# Mutations in a minibinder against a putative pre-16S rRNA nuclease

The target was a bacterial putative pre-16S rRNA nuclease.

Target sequence: MVALALDIGEVRIGIAASDRSGRVAAPVKVLPAAEVEAVSRSFRTILEDYEPDILVCGLPRTLAGEEGPQAARVRDVARRVAEQTGIPIAFTDERLSSAEAKRILRAEGLSERKMRGKVDMIAASLFLQSWLDARAERSGTADGRPCPSLHERTDRGERIP

Starting binder sequence: NEKAEELKKLLEEISEILPSAPKEEKERMHNYQLVLLVKLANVIAKDPELREKYRETIRNILKKIDEVEEQQ

Predicted starting complex, target first:
């Protein structure tokens, strides 16, 4: 099962994808919002490359944990994309705050240029990974491994995305 | 913390193989390093001792990302 995450903003949409096993999320790209909303060639190319079985959209929430006006816009855009592509939509909570994390990374040398153009797909990857992890826990399939001498040939003791 | 140490190990492993990786994989691996850096920063954000413990790790990884990017 391949999931494709959309971090829907007004100007740009961040895109991330799972692997074929549906266990690991990785950032893919950032596109202008209009191109995703219209399912233009740039977005169609991604859909053709990944062939996702489901779209996962992050819902912004207020500090109180409620859906605000931006969540209504996200649901509207997501519905329009689902209607045009025929791909089902799931929604997930976007509660991981990255503001303090971004400040820490900037203090250690993360450039504004690298932050711009990548932040939205990183955000998409983070909430997609959380959604995949929660899905795996419901199915009871998460495997913890002791420390194998090789993961196929590594020193890691667990599967980590 | 145990989570922070796991993230550090992953970041270092990726940094070791990244210079020799195929070009089409380098961008994907850079993006994955950024994801892991954000995760690490989130784990340590509220603990000043952990922030200091992992400061050089974060700085070094960011430097290596810039160095590989310049080689492209």
């Amino acid at each position: 099962m391949v999931a494709l995450a959309l971090d829907i903003g007004e100007v740009r949409i961040g895109i991330a994808a799972s692997d074929r096993s549906g266990r690991v999320a990785a950032p893919v790209k950032v596109l202008p919002a209009a191109e995703v909303e219209a399912v233009s060639r740039s977005f169609r190319t991604i859909l053709e490359d990944y062939e996702p079985d489901i779209l996962v959209c992050g819902l912004p929430r207020t500090l109180a944990g409620e859906e605000g006006p931006q969540a209504a816009r996200v649901r509207d855009v997501a519905r329009r994309v689902a209607e045009q592509t025929g791909i089902p939509i799931a929604f997930t909570d976007e509660r991981l705050s990255s503001a303090e994390a971004k400040r820490i990374l900037r203090a250690e040398g993360l450039s504004e240029r690298k932050m711009r153009g990548k932040v939205d797909m990183i955000a998409a990857s983070l909430f997609l990974q959380s959604w995949l992890d929660a899905r795996a826990e419901r199915s009871g399939t998460a495997d913890g491994r002791p420390c194998p001498s090789l993961h196929e040939r590594t020193d890691r003791g667990e599967r980590i995305p | 913390n145990e989570k922070a140490e796991e993230l550090k190990k992953l970041l270092e492993e990726i940094s070791e193989i990244l210079p020799s990786a195929p070009k089409e994989e380098k961008e994907r691996m850079h993006n994955y390093q950024l994801v892991l850096l954000v995760k690490l920063a989130n784990v340590i954000a509220k603990d000043p001792e952990l922030r200091e413990k992992y400061r050089e790790t974060i700085r070094n990884i960011l430097k290596k990302i810039d160095e590989v990017e310049e080689q492209q």

All structures, and all judgments of whether a mutation raised, lowered or preserved binding, were computed rather than measured.

1. Ala41Pro altered a residue in the binder's second helix that rested against target Ala101, Ile104 and Leu105. The predicted consequence was weakened binding, and the starting design remained the current lead. The proline only grazed target Ile104 and Glu108, the binder shifted, and its Arg51 lost a salt bridge to target Glu100. Proline lacks a backbone amide hydrogen and probably distorted the helix.

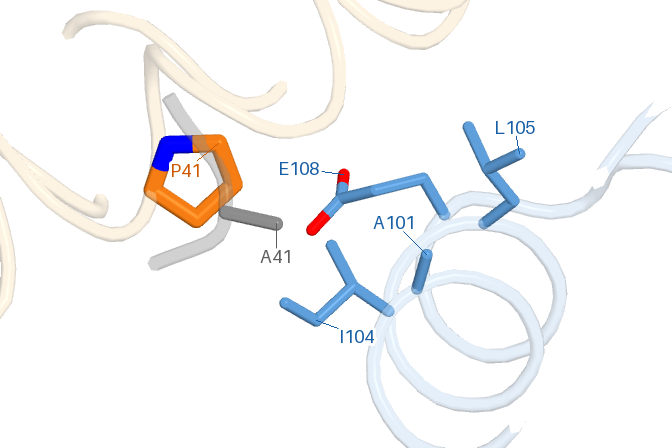
Ala41Pro beside target Ala101, Ile104, Leu105 and Glu108, with the old side chain gray, the new one orange and target residues blue. The close-ups each come from a single predicted structure, whose polar contacts are dashed; the text goes by what most predictions agree on, which may be fewer bonds.

2. Leu62Phe enlarged a residue in the binder's third helix that lay against target Glu108, Gly109 and Leu110, where a helix runs into a loop. Per the model, it probably impaired recognition of the target, and it was dropped. The variant could not be placed reliably, so no contacts explained the loss.

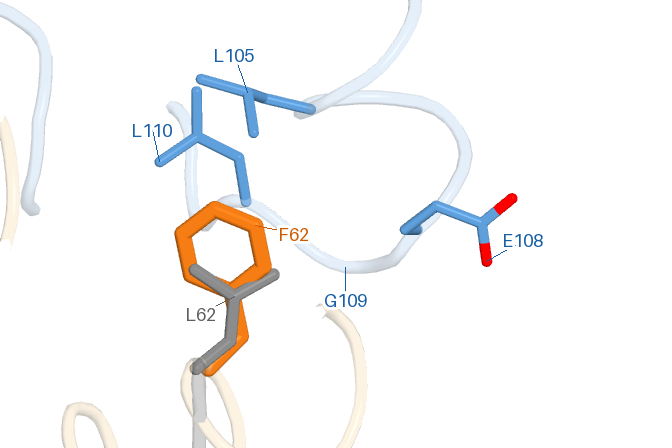
Leu62Phe with target Leu105, Glu108, Gly109 and Leu110.

3. Asn31Met, Lys39Pro and Ile58Tyr were made together. Binder Asn31 had hydrogen-bonded to target Lys118 and touched Met121, while binder Lys39 and Ile58 met target Leu126 and Glu108, respectively. With these applied, predicted binding was greatly reduced, and no dependable arrangement emerged. A proline within the second helix was a plausible cause, but its effect was not isolated.

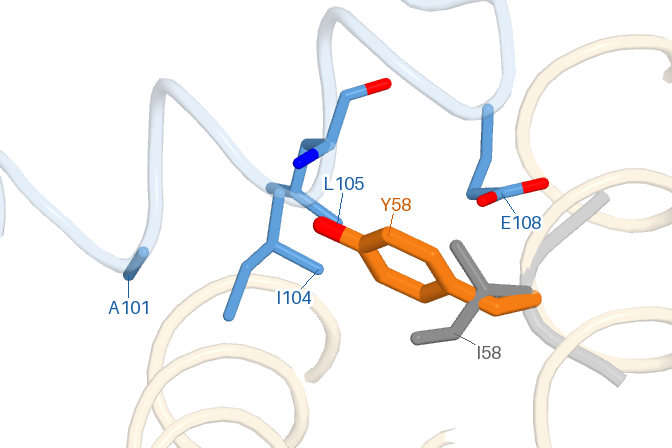
Ile58Tyr, overlaid on the earlier pose, near target Ala101, Ile104, Leu105 and Glu108.

4. Leu10Ser, Asp66Leu and Glu69Thr replaced a first-helix leucine touching target Ile160 and two third-helix acids paired with target Lys114. Of the current lead and this variant, the better predicted binder was the current lead. Binder Ser10 had no stable partner, Leu66 met target Leu110, and Thr69 brushed target Lys118. Losing the salt bridges may have outweighed the new hydrophobic contact.

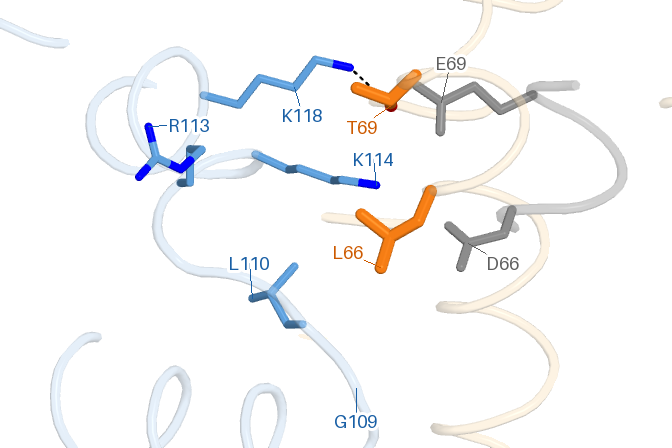
Asp66Leu and Glu69Thr with target Leu110, Arg113, Lys114 and Lys118.

5. Leu37His, Arg55Lys and Ile65Val changed residues that had, respectively, leaned on target Leu105, formed a salt bridge with target Glu108 and skimmed target Lys114. Following these mutations, the binder was expected to bind far less tightly. Its position on the target was uncertain. A polar histidine may have suited the hydrophobic patch poorly, although either other change could have contributed.

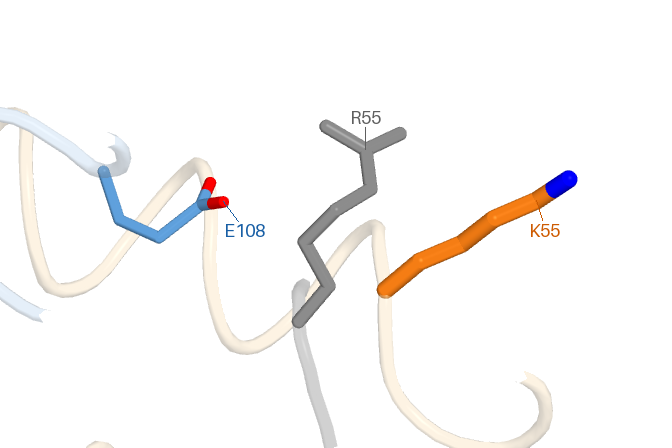
Arg55Lys, overlaid on the earlier pose, opposite target Glu108.

6. Tyr32Val, Arg55Asp and Leu62Tyr were combined. Binder Tyr32 had scarcely reached target Pro161, Arg55 had paired with target Glu108, and Leu62 had covered target Glu108 to Leu110. The computed consequence was severely weakened binding. No reliable complex was obtained. The new aspartate may have been repelled by target Glu108, but the mutations could not be separated.

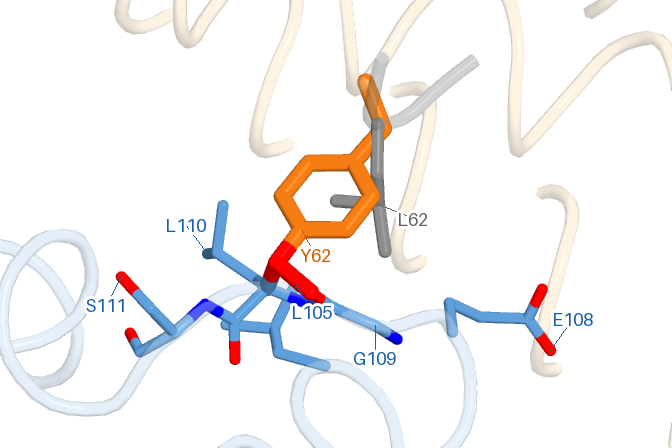
Leu62Tyr with target Leu105 and Glu108 through Ser111.

7. Val35Phe enlarged a second-helix residue that contacted target Pro27 and Ile122. Per the model, it probably enhanced recognition greatly, and the variant became the current lead. The ring lay against target Pro27, Ser125 and Leu126. Binder Tyr32, Leu34 and Ile58 gained contacts with target Ala26, Met115 and Leu105, respectively, while binder Lys39 loosened from target Leu126. The ring likely filled space between a target strand and helix that valine had left open.

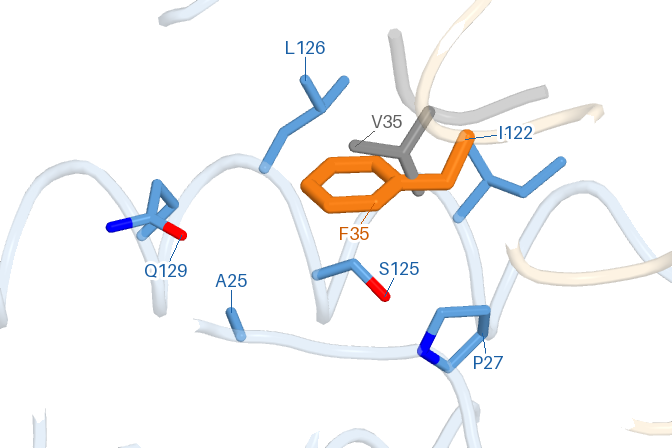
Val35Phe among target Pro27, Ile122, Ser125 and Leu126.

8. Phe35Tyr added a hydroxyl to the ring seated on target Pro27, Ser125 and Leu126. With it applied, modelled binding was roughly maintained, and phenylalanine was kept. Tyrosine held those contacts and added target Ile122, while binder Val38 lost target Leu126. In this background, the hydroxyl apparently brought no net benefit.

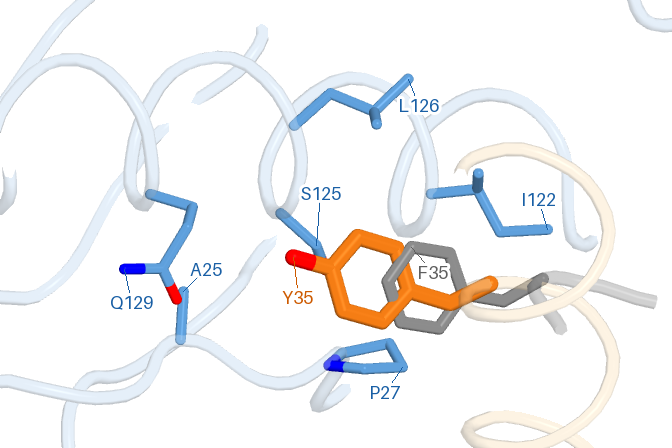
Phe35Tyr among target Pro27, Ile122, Ser125 and Leu126.

9. Leu10Glu put a charge on the binder's first helix, at a position with no persistent target contact in the current lead. Of the two designs, neither was clearly the better predicted binder, and leucine stayed. Glutamate also found no lasting partner, suggesting that the position lay outside the working interface.

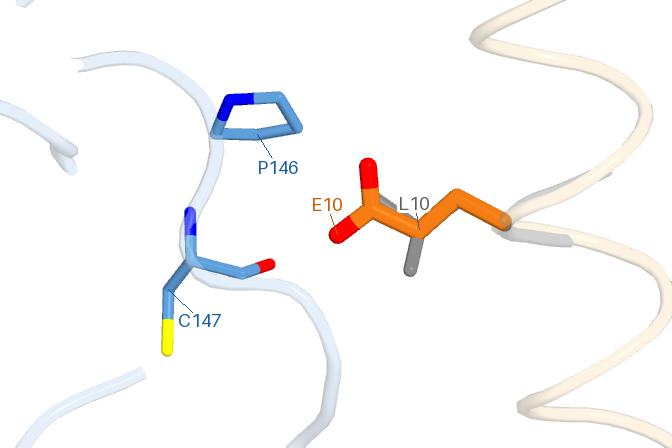
Leu10Glu, with the old binder overlaid on the new pose, and target Pro146 and Cys147.

10. Arg51Leu replaced a third-helix residue that formed a salt bridge with target Glu100 and rested on target Ile104. Following the mutation, the binder was expected to bind about as tightly as the current lead, which was retained. Leucine kept only the contact with target Ile104, so the salt bridge seemed dispensable.

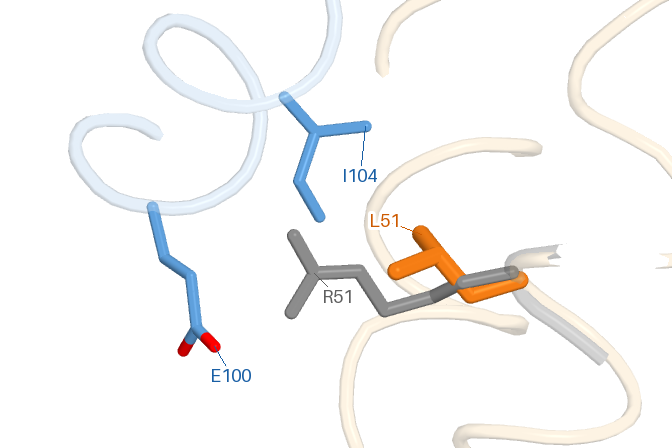
Arg51Leu beside target Glu100 and Ile104.

11. Leu62Tyr, now alone, replaced the leucine covering target Glu108, Gly109 and Leu110. The predicted consequence was weakened binding. Tyrosine kept those partners, reached target Lys114 and hydrogen-bonded to the backbone of target Gly109 and Leu110, while binder Asn42 and Ala45 also gained contacts. However, binder Leu37 and Ile58 lost their packing against target Leu105, as did binder Ala41 against target Ile104. The new interactions may not have repaid that hydrophobic loss.

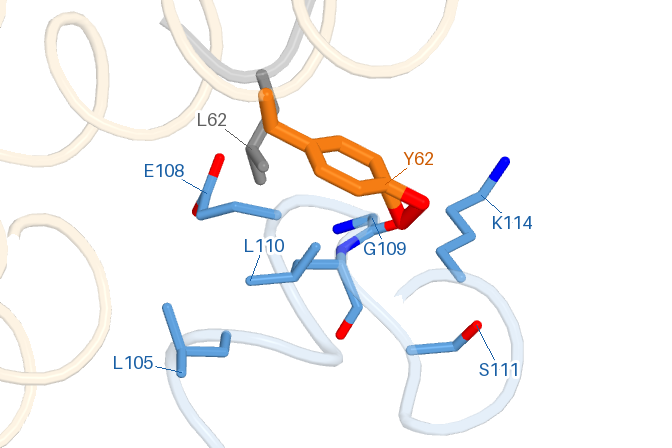
Leu62Tyr with target Leu105, Glu108, Gly109, Leu110 and Lys114.

12. Asn42Glu changed a second-helix residue in glancing contact with target Ser97, Ser98, Ala101 and Leu126. Per the model, it probably left recognition intact, and it was not adopted. Glutamate settled against target Ser97, but some binder contacts with target Ile104 and Leu105 lapsed. The same ones had lapsed in trial 11, so their loss alone was unlikely to explain that earlier result.

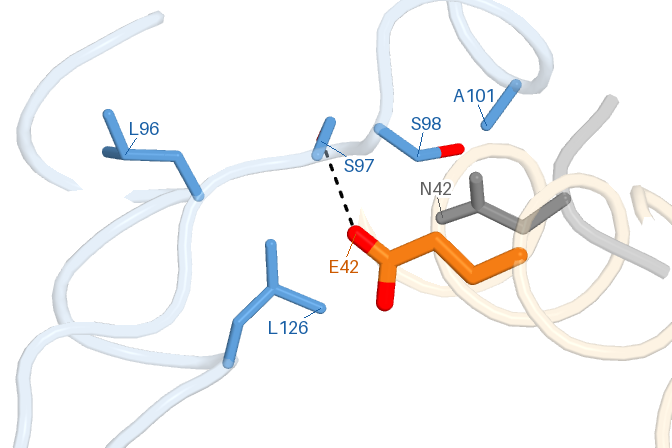
Asn42Glu near target Ser97, Ser98, Ala101 and Leu126.

13. Leu37Thr, Ala45Trp and Glu69Trp came together. Binder Leu37 had contacted target Leu105, Ala45 had lightly touched target Glu100 and Ile104, and Glu69 had paired with target Arg113 and Lys114. With these applied, computed binding was reduced. Binder Trp45 hydrogen-bonded to target Ser98 and lay along Glu100 and Ala101, and binder Trp69 met target Lys118, but Thr37 hardly reached target Leu105. The added bulk perhaps failed to compensate for the lost charge pairing and leucine contact.

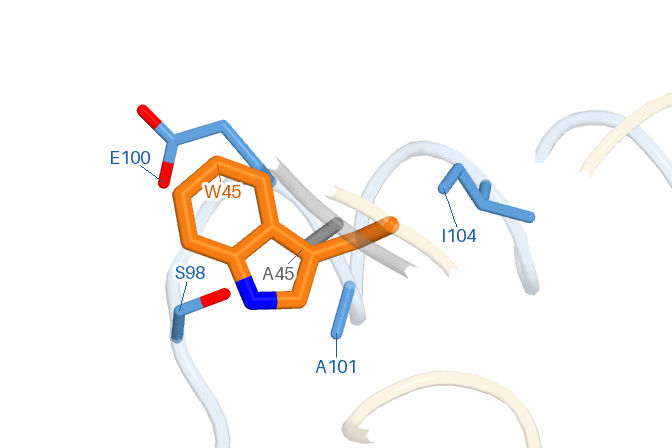
Ala45Trp with target Ser98, Glu100, Ala101 and Ile104.

14. Val38Phe, Lys39Gln and Arg59Lys came together. Binder Val38 had contacted target Ile122 and Leu126, Lys39 had grazed target Leu126 and Gln129, and Arg59 had paired with target Glu108. Of the two designs, the better predicted binder was the variant, which became the current lead. Binder Phe38 kept valine's partners and added target Ala101, Lys102, Leu105, Leu110 and Met115, and binder Phe35 gained target Gln129. Binder Gln39 and Lys59 made only faint contact. Filling a largely hydrophobic pocket between target helices was the likeliest explanation, though no variant isolated Val38Phe.

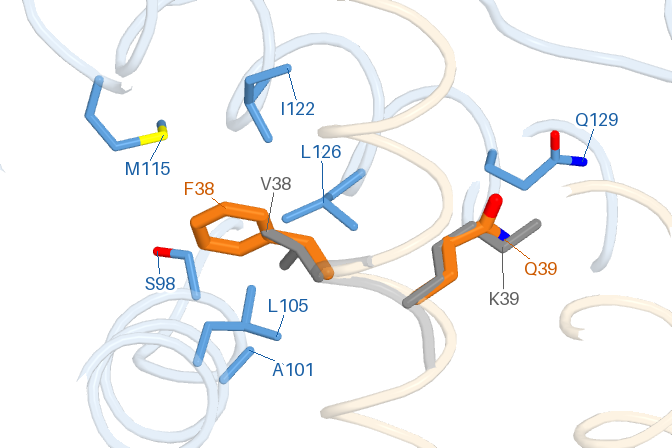
Val38Phe and Lys39Gln with target Ala101, Leu105, Met115, Ile122, Leu126 and Gln129.

15. Leu62Phe was repeated on the current lead, where the leucine still covered target Glu108, Gly109 and Leu110. Following the mutation, the binder was expected to bind more tightly, and it became the current lead. The ring kept those contacts and added target Leu105 and Lys114. Binder Leu34 traded target Met115 for Lys118, and binder Phe38 lost target Ala101. The contrast with trial 2 implied a dependence on the intervening mutations, perhaps because binder Phe35 and Phe38 seated the helices in a way that accommodated another ring.

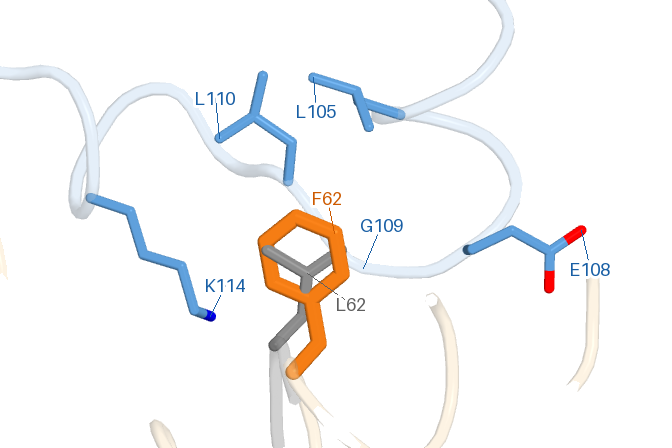
Leu62Phe with target Leu105, Glu108, Gly109, Leu110 and Lys114.

16. Leu37Trp enlarged a second-helix residue that by now only brushed target Leu105. The predicted consequence was sharply weakened binding. Tryptophan pressed against target Leu105, while binder Phe38 and Ala41 lost that partner. Binder Phe38 also left target Leu110 and met Ser98 and Ala101, and binder Lys59 gained a salt bridge to target Glu108. The bulky indole probably crowded its neighbors out of their better positions.

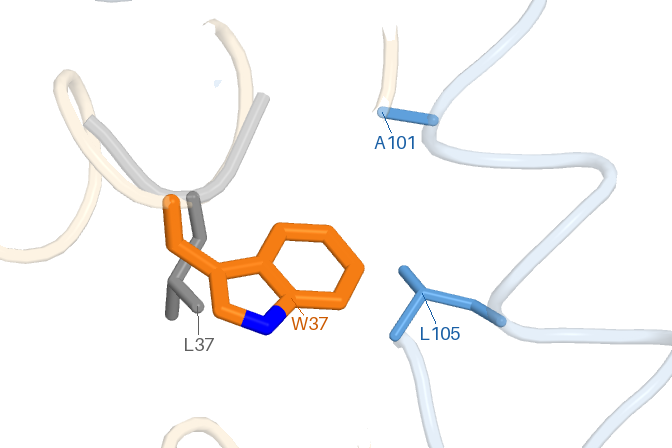
Leu37Trp beside target Ala101 and Leu105.

17. Phe35Tyr was repeated with the phenylalanine now contacting target Ala25, Pro27, Ser125, Leu126 and Gln129. Per the model, it probably impaired recognition, and phenylalanine stayed. Tyrosine lost target Ala25 and exchanged packing against target Gln129 for a hydrogen bond. The site may have become snugger since trial 8, leaving less room for a hydroxyl.

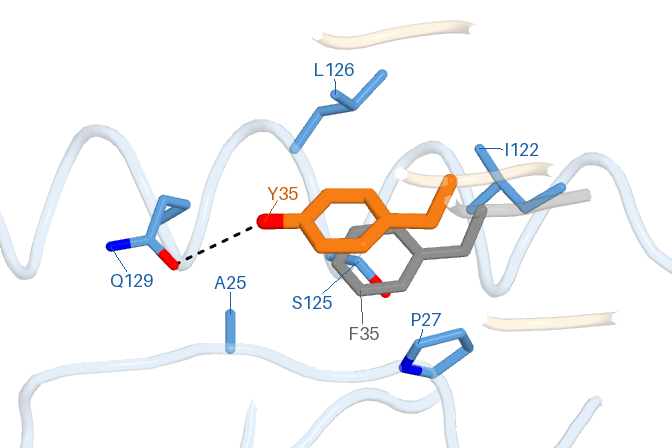
Phe35Tyr among target Ala25, Pro27, Ser125, Leu126 and Gln129.

18. Asn42Gly removed a side chain that skimmed target Ser97, Ala101 and Leu126. With it applied, predicted binding was about maintained, and the current lead stood. Glycine kept only a faint contact with target Ala101. Together with trial 12, this suggested that the side chain contributed little.

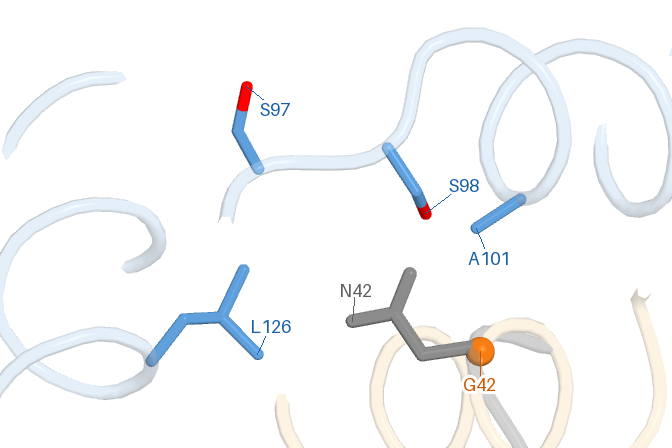
Asn42Gly near target Ser97, Ser98, Ala101 and Leu126.

The best design overall came from trial 15 and carried Val35Phe, Val38Phe, Lys39Gln, Arg59Lys and Leu62Phe. It was predicted to bind far better than the start, with a confidently modelled interface.

Final binder sequence: NEKAEELKKLLEEISEILPSAPKEEKERMHNYQLFLLFQLANVIAKDPELREKYRETIKNIFKKIDEVEEQQ

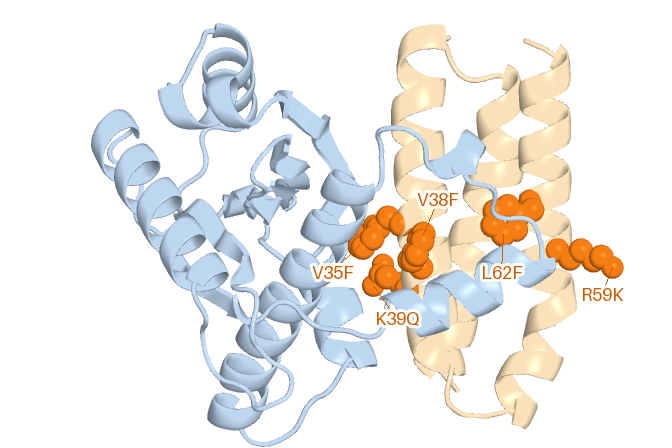
The final complex, with the target pale blue, the binder pale orange and side chains differing from the start as orange spheres.

The predictions favored an aromatic core on the binder's second and third helices. Binder Phe35 spanned target Pro27 and the helix bearing Ser125 and Leu126, and binder Phe38 sat among target Leu105, Leu110, Met115, Ile122 and Leu126. Binder Phe62 covered the target loop at Gly109 and Leu110, but was favored only in the design already carrying the other two rings. Beside this core, the binder fared best with leucine at 37 and a small alanine at 41.

At the rim, the favored design kept complementary polar groups: binder Arg55 against target Glu108, binder Asp66 and Glu69 against target Lys114 and Arg113, and binder Asn31 against target Lys118, although none was tested alone. Binder positions 10, 42 and 51 tolerated the single changes tried. The predictions argued against proline in the second helix, tryptophan at 37, tyrosine at 62, tyrosine at 35 once the core was filled, and combinations that removed or reversed the charges at 55, 66 and 69.